User: What surface does this antibody Fv cover on its target, a NIPSNAP domain-containing protein from the Terrabacteria group?

Target: MYVIRRVYDVKPGSARKVASLMQQQGDAYTAAGQRSKVTIYFNGGTLPGDTNRVYMQWTDATIDSPYREGVPSVPEAAPFGAQMREHVISNRIEFFEMMIPEKMQAD

Starting design: VH: QVQLVQSGAEVKKPGASVKVSCKGSGYTFVEFYIHWVRQAPGQRLEWIGEIGTEIGQTYYNQKFKGRVTLTVDISASTAYMELSSLRSEDTAVYYCARSDNYFPPAPYFDVWGQGTLVTVSS VL: DVVMTQSPLSLPVTPGEPASISCRSSQSLPPFLGRSGLNWYLQKPGQSPQLLIYGASNRASGVPDRFSGSGSGTDFTLKISRVEAEDVGVYYCMQSLEKPYTFGQGTKVEIK

In silico complex, binder last:
Amino acid sequence: MYVIRRVYDVKPGSARKVASLMQQQGDAYTAAGQRSKVTIYFNGGTLPGDTNRVYMQWTDATIDSPYREGVPSVPEAAPFGAQMREHVISNRIEFFEMMIPEKMQAD
Amino acid sequence: QVQLVQSGAEVKKPGASVKVSCKGSGYTFVEFYIHWVRQAPGQRLEWIGEIGTEIGQTYYNQKFKGRVTLTVDISASTAYMELSSLRSEDTAVYYCARSDNYFPPAPYFDVWGQGTLVTVSS
Amino acid sequence: DVVMTQSPLSLPVTPGEPASISCRSSQSLPPFLGRSGLNWYLQKPGQSPQLLIYGASNRASGVPDRFSGSGSGTDFTLKISRVEAEDVGVYYCMQSLEKPYTFGQGTKVEIK
Repeated sequence: MYVIRRVYDVKPGSARKVASLMQQQGDAYTAAGQRSKVTIYFNGGTLPGDTNRVYMQWTDATIDSPYREGVPSVPEAAPFGAQMREHVISNRIEFFEMMIPEKMQAD
Repeated sequence: QVQLVQSGAEVKKPGASVKVSCKGSGYTFVEFYIHWVRQAPGQRLEWIGEIGTEIGQTYYNQKFKGRVTLTVDISASTAYMELSSLRSEDTAVYYCARSDNYFPPAPYFDVWGQGTLVTVSS
Repeated sequence: DVVMTQSPLSLPVTPGEPASISCRSSQSLPPFLGRSGLNWYLQKPGQSPQLLIYGASNRASGVPDRFSGSGSGTDFTLKISRVEAEDVGVYYCMQSLEKPYTFGQGTKVEIK
């Protein structure tokens, strides 16, 4: 089981706008069965930590692309991606292993 | 049907520039990087660079840095490669190809354009 | 730059016989999140390249199961269990672990 996180660096003052669009994009992906439930969170500069960042996080049993053949196309998500693009400076994707009972080490 | 369709063949003089287009269809354009690869006659394939179609971030093979510019027009689902200061050695077929932006490290090119012959001769 | 070396460069085959192509990298290509940065393409005569194998061993969609990839580290192999006439062309390996991405010289497979 993996945790996958898309990280967007955004222009100052735009974090909430991007997060709002990303929530709608993520919800469209999940409703179509393309990926599991997404969680959106952000730091717009009002909290300690890395500012002007927006995160989309979900889980998957594999690291296979949600854009691969056999996964539904989600045209309903496209308008949200288009609208947030002018506010985004850069993005990346991060992969983590979820801690599960089978991974527990003794001693 | 997923496809990449490139602009037609070009004949150029040394010192000129060429701009090749690559139009994607049948898929969501911004979900894939566009890479450019060339093949000179009798030579191996050579990677030129890549562009992330969502925000336009680029990376160029150092061999071409300073002469190549990659751009995208999202509304037209089209990527462009411009190569300047052309030399006879730049005579090649130029391909565009896509890779999934979900797994940007270690990409593979699952769909290729048909190729664009650029001939540079005096 | 990572140098990719293919062997053989020319491979005449009889239809129905197996074929094997070697690809060696100048530096190790360890898996990144379970995926090797080693891919195989076929360029049929007069066509653009097409993906055969990604991540060293994964067949691309629509690729017949007579094609298989294996290997790790610096040494990788593409095998065709029974060559067919439609398999003629030039086979390229590509590393995509480190930019610039680089291709092997190509192996021309042809019917003898």

Model: It covers strands bearing target Arg6, Tyr8, Asn91, Ile93 and Phe95, a loop from Ile63 to Glu69, and helical residues Tyr29 and Arg85. All structures and outcomes here are computed, not measured. Numbering is sequential along each chain, not by an antibody scheme.

User: What does heavy-chain Tyr102 to Ala do to affinity?

Model: It reduces predicted affinity. This CDR-H3 tyrosine lies against target Ile4, Trp58, Ile93, Phe95 and the loop from Asp64 to Tyr67. Alanine removes the ring and yields no reliable pose, so its contacts are unknown.

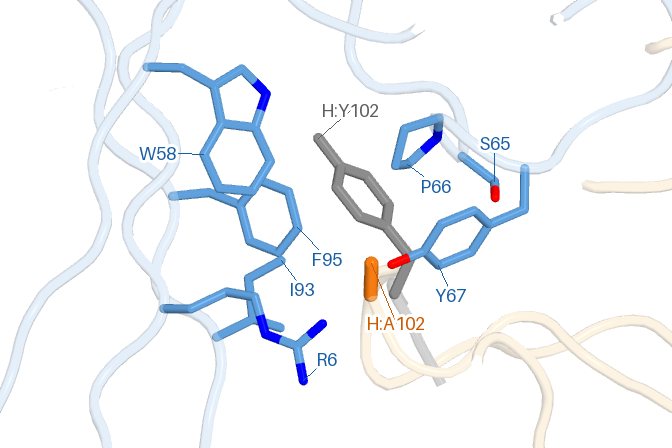
Heavy-chain Tyr102 to Ala, with the old side chain gray, the new one orange, and target residues including Trp58, Tyr67 and Phe95 blue. These views use one predicted model apiece and draw its polar contacts as dashes; the description keeps to bonds found in a majority of the models.

User: Does heavy-chain Glu54 to Asp undermine what the starting design does well?

Model: Yes, predicted binding weakens. In CDR-H2, the glutamate hydrogen-bonds to target Tyr8 and Asn91 and rests against Tyr8 and Arg85. Aspartate keeps the charge but is one carbon shorter and may not reach, though its pose is too uncertain to tell.

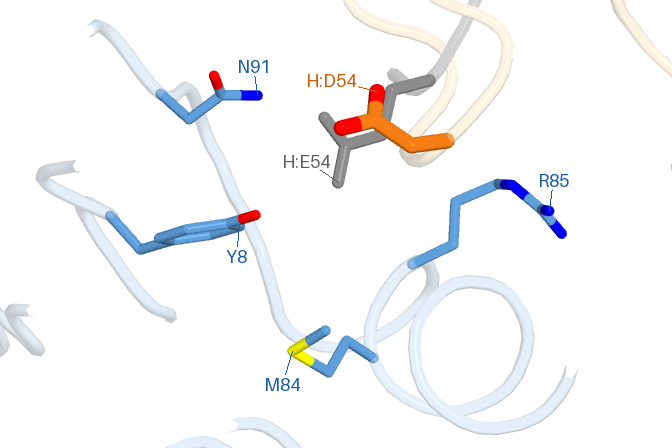
Heavy-chain Glu54 to Asp, with target Tyr8, Arg85 and Asn91.

User: How's binding affected by heavy-chain Ile55 to Thr together with Tyr102 to Gln?

Model: Negatively, in the prediction. The CDR-H2 isoleucine touches target Val88 and Ser90, while the tyrosine spans loop and strands. Both replacements offer less nonpolar surface, but no dependable pose emerges, and the trial cannot separate their effects.

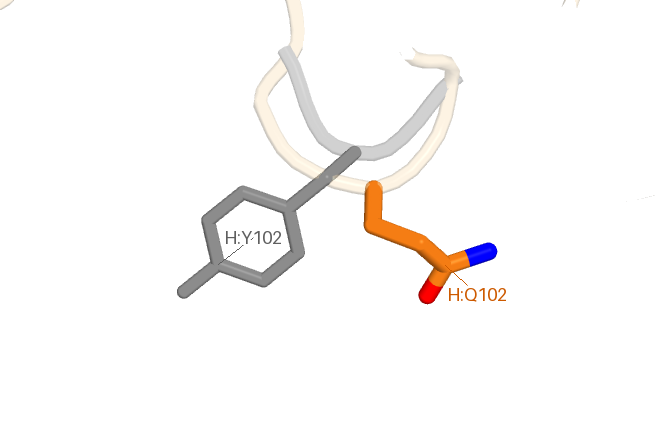
Heavy-chain Tyr102 to Gln, with the old binder laid onto the new pose and no target residue near enough to draw.

User: What does heavy-chain Tyr102 to Gly do to affinity?

Model: It raises predicted affinity, and this becomes the running best. Glycine only grazes target Ser65, Pro66, Tyr67, Ile93 and Phe95, and heavy-chain Asp100 stops leaning on target Tyr67, so contacts don't explain the gain. Since alanine fares worse than tyrosine, small size alone is an unlikely reason. Glycine may permit a backbone shape that other residues resist.

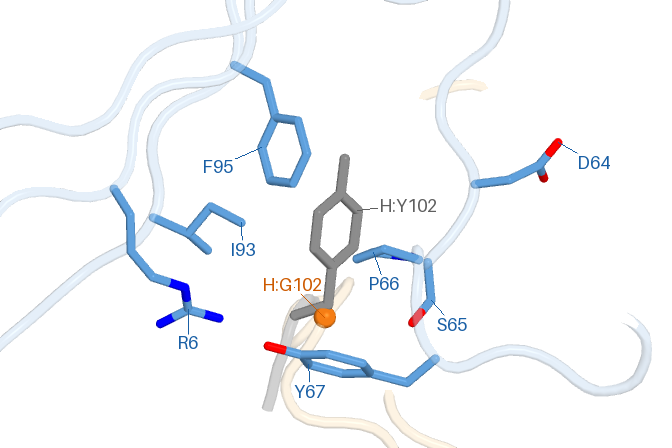
Heavy-chain Tyr102 to Gly, with target Ser65, Pro66, Tyr67, Ile93 and Phe95.

User: Does heavy-chain Asp100 to Ile undermine the running best?

Model: Yes, it is expected to bind less well. This CDR-H3 aspartate hydrogen-bonds to Ser65 in the target loop. Isoleucine's side chain cannot make that bond, a plausible cause, although the variant cannot be placed with confidence.

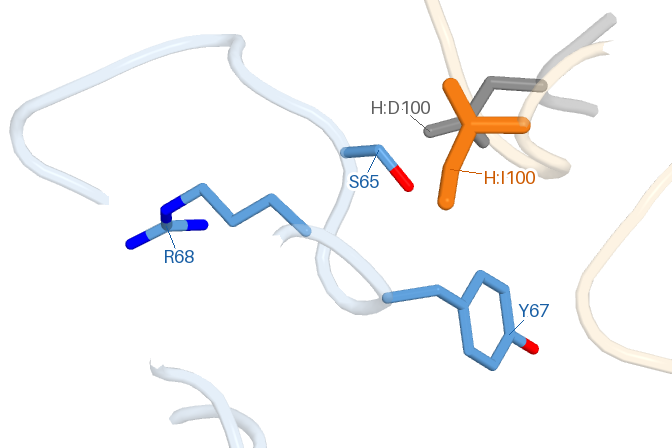
Heavy-chain Asp100 to Ile, with target Ser65, Tyr67 and Arg68.

User: How's binding affected by heavy-chain Gly102 to Leu?

Model: Predicted binding falls sharply. Glycine's light contact with the target loop and strands gives way to an unsettled pose. Leucine may crowd the site or restrict the backbone freedom that glycine allows.

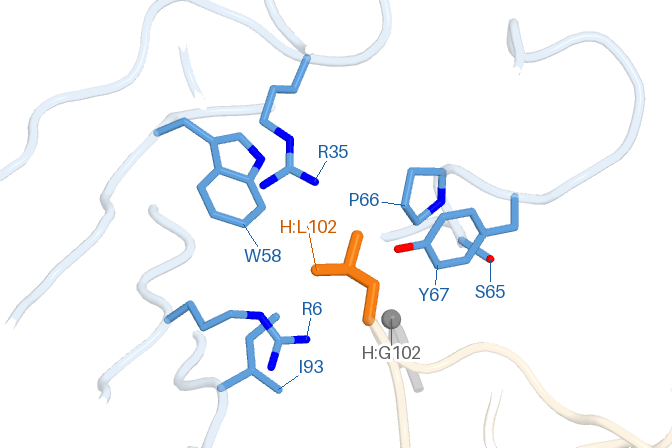
Heavy-chain Gly102 to Leu, with target Trp58, Pro66, Tyr67 and Ile93.

User: What does heavy-chain Phe103 to Met do to affinity?

Model: It lowers computed affinity. This CDR-H3 ring sits on a hydrophobic patch formed by target Ile63 and Phe95. Methionine is also nonpolar, but its flexible chain may fit less well than a flat ring. There is no trustworthy pose to confirm that.

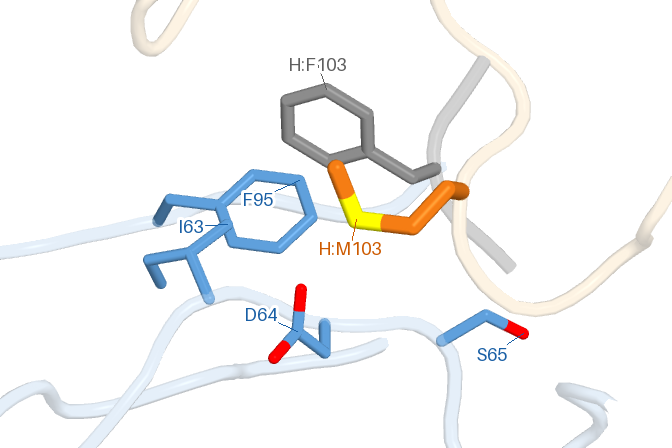
Heavy-chain Phe103 to Met, with target Ile63 and Phe95.

User: Does heavy-chain Gly102 to Tyr, paired with Phe103 to Tyr, undermine the running best?

Model: Yes, modelled binding is weaker. The first mutation restores the less favored starting residue, and the second adds a hydroxyl to the ring that meets target Ile63 and Phe95. The new contacts are uncertain, and losing glycine could explain the result without any harm from the hydroxyl.

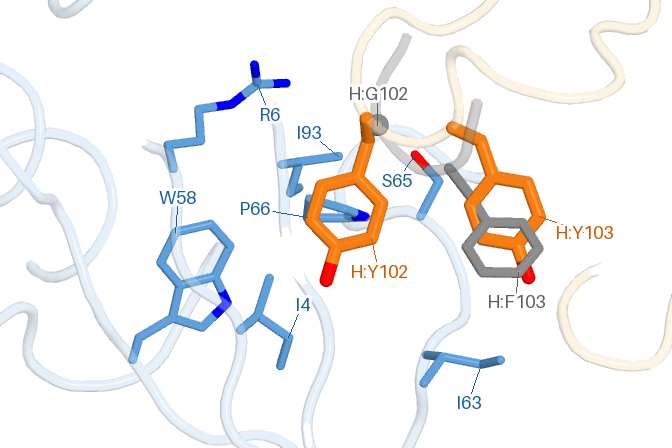
Heavy-chain Gly102 to Tyr and Phe103 to Tyr, with target Trp58, Ile63, Pro66 and Ile93.

User: How's binding affected by light-chain Leu33 to Tyr?

Model: It isn't, really, as far as the prediction goes. The CDR-L1 leucine touches target Ile63 and Phe95, whereas tyrosine touches only Ile63. Heavy-chain Glu54 also loses its hydrogen bond to target Asn91. Those losses seem tolerable here, but the running best keeps leucine.

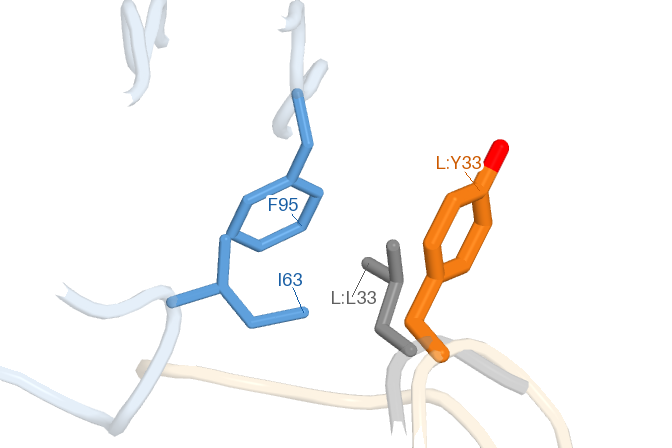
Light-chain Leu33 to Tyr, with target Ile63 and Phe95.

User: What does heavy-chain Glu31 to His do to affinity?

Model: It raises predicted affinity and joins heavy-chain Gly102 in the running best. Both residues rest against target Tyr67 from CDR-H1, and the glutamate's starting hydrogen bond to target Tyr29 is already absent before this mutation. Histidine's polar ring may suit the tyrosine better, or shedding the negative charge may help; the contacts don't settle it.

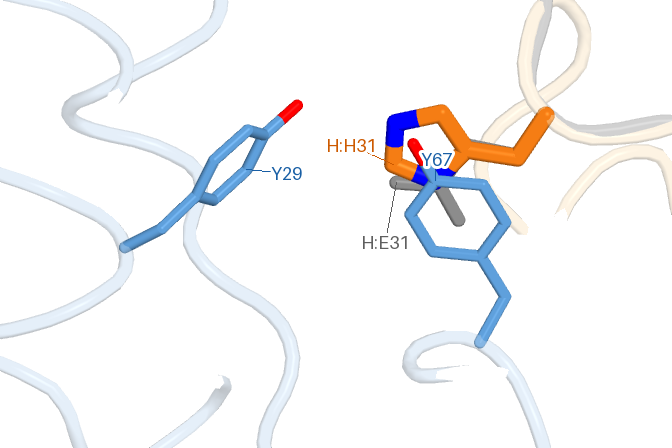
Heavy-chain Glu31 to His, with target Tyr29 and Tyr67.

User: Does heavy-chain Val30 to Ile with Asn101 to Ser undermine the running best?

Model: Yes, expected binding declines. Either residue at CDR-H1 position 30 just brushes target Arg85. In CDR-H3, asparagine has a backbone hydrogen bond with target Arg6, while serine only skims Arg6 and Tyr67. That loss may outweigh a new hydrogen bond from heavy-chain Gln57 to target Asn91, but neither mutation is tested alone.

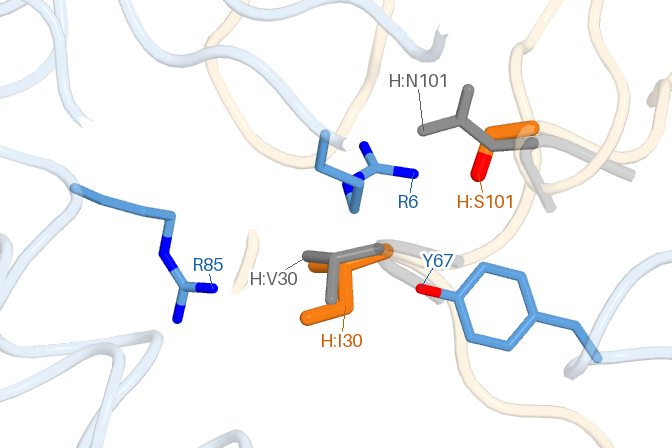
Heavy-chain Val30 to Ile and Asn101 to Ser, with target Arg6, Tyr67 and Arg85.

User: How's binding affected by heavy-chain Pro104 to Arg?

Model: Very negatively, by prediction. Proline lies against target Ile93, and the arginine variant has no convincing pose. The mutation may loosen CDR-H3 while bringing a long, positive side chain to a nonpolar spot near target Arg6.

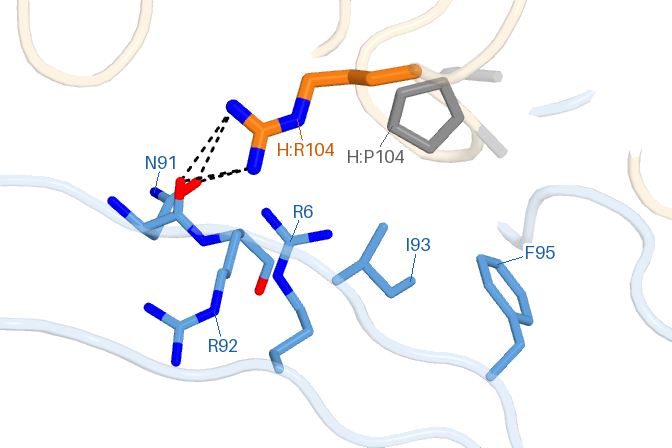
Heavy-chain Pro104 to Arg, with target Arg6, Ile93 and Phe95.

User: What does heavy-chain Phe103 to Trp do to affinity?

Model: It reduces modelled affinity. Phenylalanine now meets target Ile63, Ser65 and Phe95. Tryptophan keeps Ile63 but trades the other two for target Asp64. With methionine also faring worse, the patch seems to prefer phenylalanine's particular size and shape.

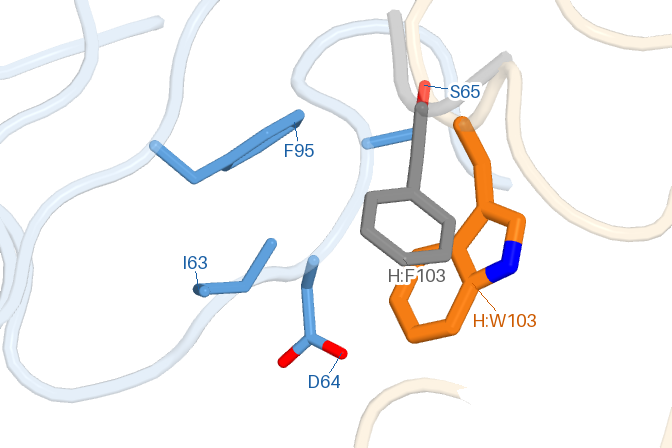
Heavy-chain Phe103 to Trp, with target Ile63, Asp64, Ser65 and Phe95.

User: Does heavy-chain Asp100 to Gln undermine the running best?

Model: Yes, the predicted loss is large. Glutamine still touches target Ser65, but the hydrogen bond is gone. Light-chain Arg35 regains its starting salt bridge with target Asp64 without rescuing the design. Together with the isoleucine trial, this suggests that the position needs aspartate's short, charged hydrogen-bond acceptor.

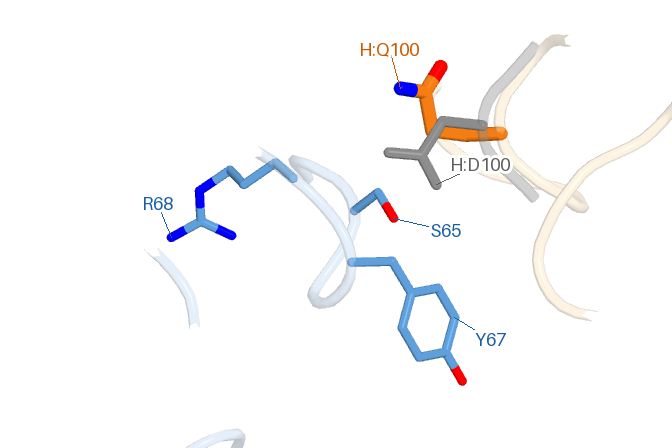
Heavy-chain Asp100 to Gln, with target Ser65, Tyr67 and Arg68.

User: How's binding affected by heavy-chain His31 to Phe?

Model: Computed binding is far weaker. Both rings lie against target Tyr67, so the contacts don't account for the drop. Since histidine outperforms both glutamate and phenylalanine, the useful feature may be a ring that is also compact and polar.

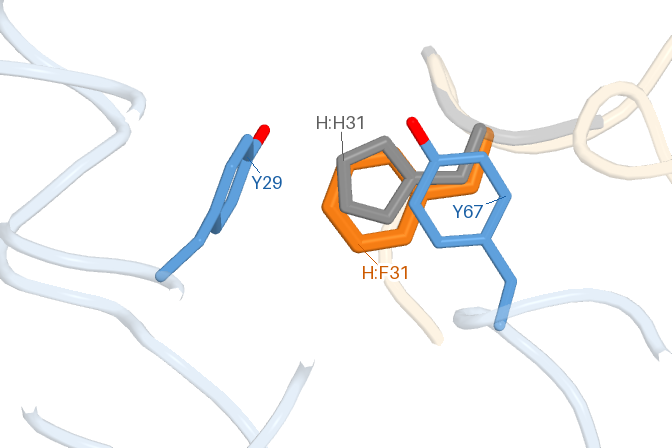
Heavy-chain His31 to Phe, with target Tyr29 and Tyr67.

User: What do heavy-chain Asn101 to Asp and Pro105 to Phe together do to affinity?

Model: They raise predicted affinity, and both enter the running best. Aspartate keeps the backbone hydrogen bond with target Arg6 and adds a salt bridge to it. Further along CDR-H3, proline touches only target Phe95, while phenylalanine reaches Ile93 too. The salt bridge from light-chain Arg35 to target Asp64 also returns. Charge pairing and wider hydrophobic contact may both help, but neither mutation can take the credit alone.

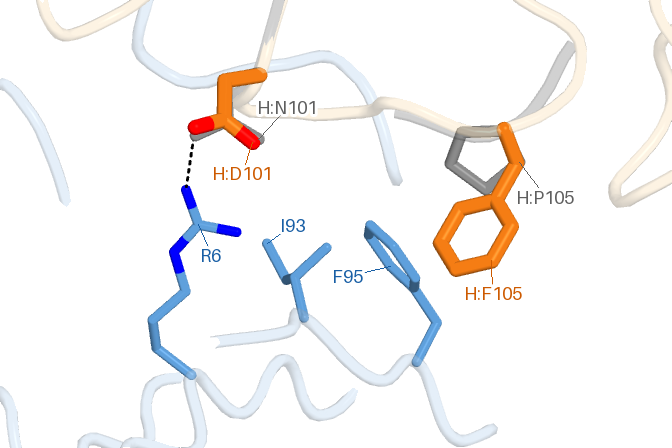
Heavy-chain Asn101 to Asp and Pro105 to Phe, with target Arg6, Ile93 and Phe95.

User: Which design is best overall?

Model: The one carrying heavy-chain Glu31 to His, Asn101 to Asp, Tyr102 to Gly and Pro105 to Phe. It is predicted to bind far better than the start, with a confidently modelled interface.

Its sequence: VH: QVQLVQSGAEVKKPGASVKVSCKGSGYTFVHFYIHWVRQAPGQRLEWIGEIGTEIGQTYYNQKFKGRVTLTVDISASTAYMELSSLRSEDTAVYYCARSDDGFPFAPYFDVWGQGTLVTVSS VL: DVVMTQSPLSLPVTPGEPASISCRSSQSLPPFLGRSGLNWYLQKPGQSPQLLIYGASNRASGVPDRFSGSGSGTDFTLKISRVEAEDVGVYYCMQSLEKPYTFGQGTKVEIK

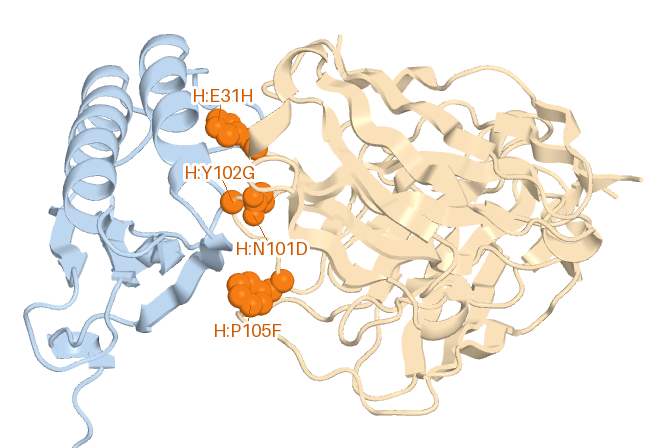
The whole final complex, with the target pale blue, the binder pale orange, and side chains that differ from the start as orange spheres.

User: What does this target want from a binder?

Model: The predictions favor a CDR-H3 with an acidic pair, a glycine and then a nonpolar stretch. Heavy-chain Asp100 hydrogen-bonds to target Ser65, heavy-chain Asp101 pairs with target Arg6, and heavy-chain Gly102 may let the loop settle. Heavy-chain Phe103, Pro104 and Phe105 then cover target Ile63, Ile93 and Phe95, though the residues at 101 and 105 are supported only as a pair.

Around that core, they favor heavy-chain His31 against target Tyr67 and the reach of heavy-chain Glu54 toward target Arg85 and Asn91. Light-chain Arg35 complements target Asp64, and light-chain position 33 accepts leucine or tyrosine beside target Ile63.

On the heavy chain, the predictions argue most strongly against phenylalanine at 31, glutamine at 100, leucine at 102 and arginine at 104. They also discourage shortening Glu54, placing isoleucine at 100 or alanine at 102, and making Phe103 either bulkier or more flexible.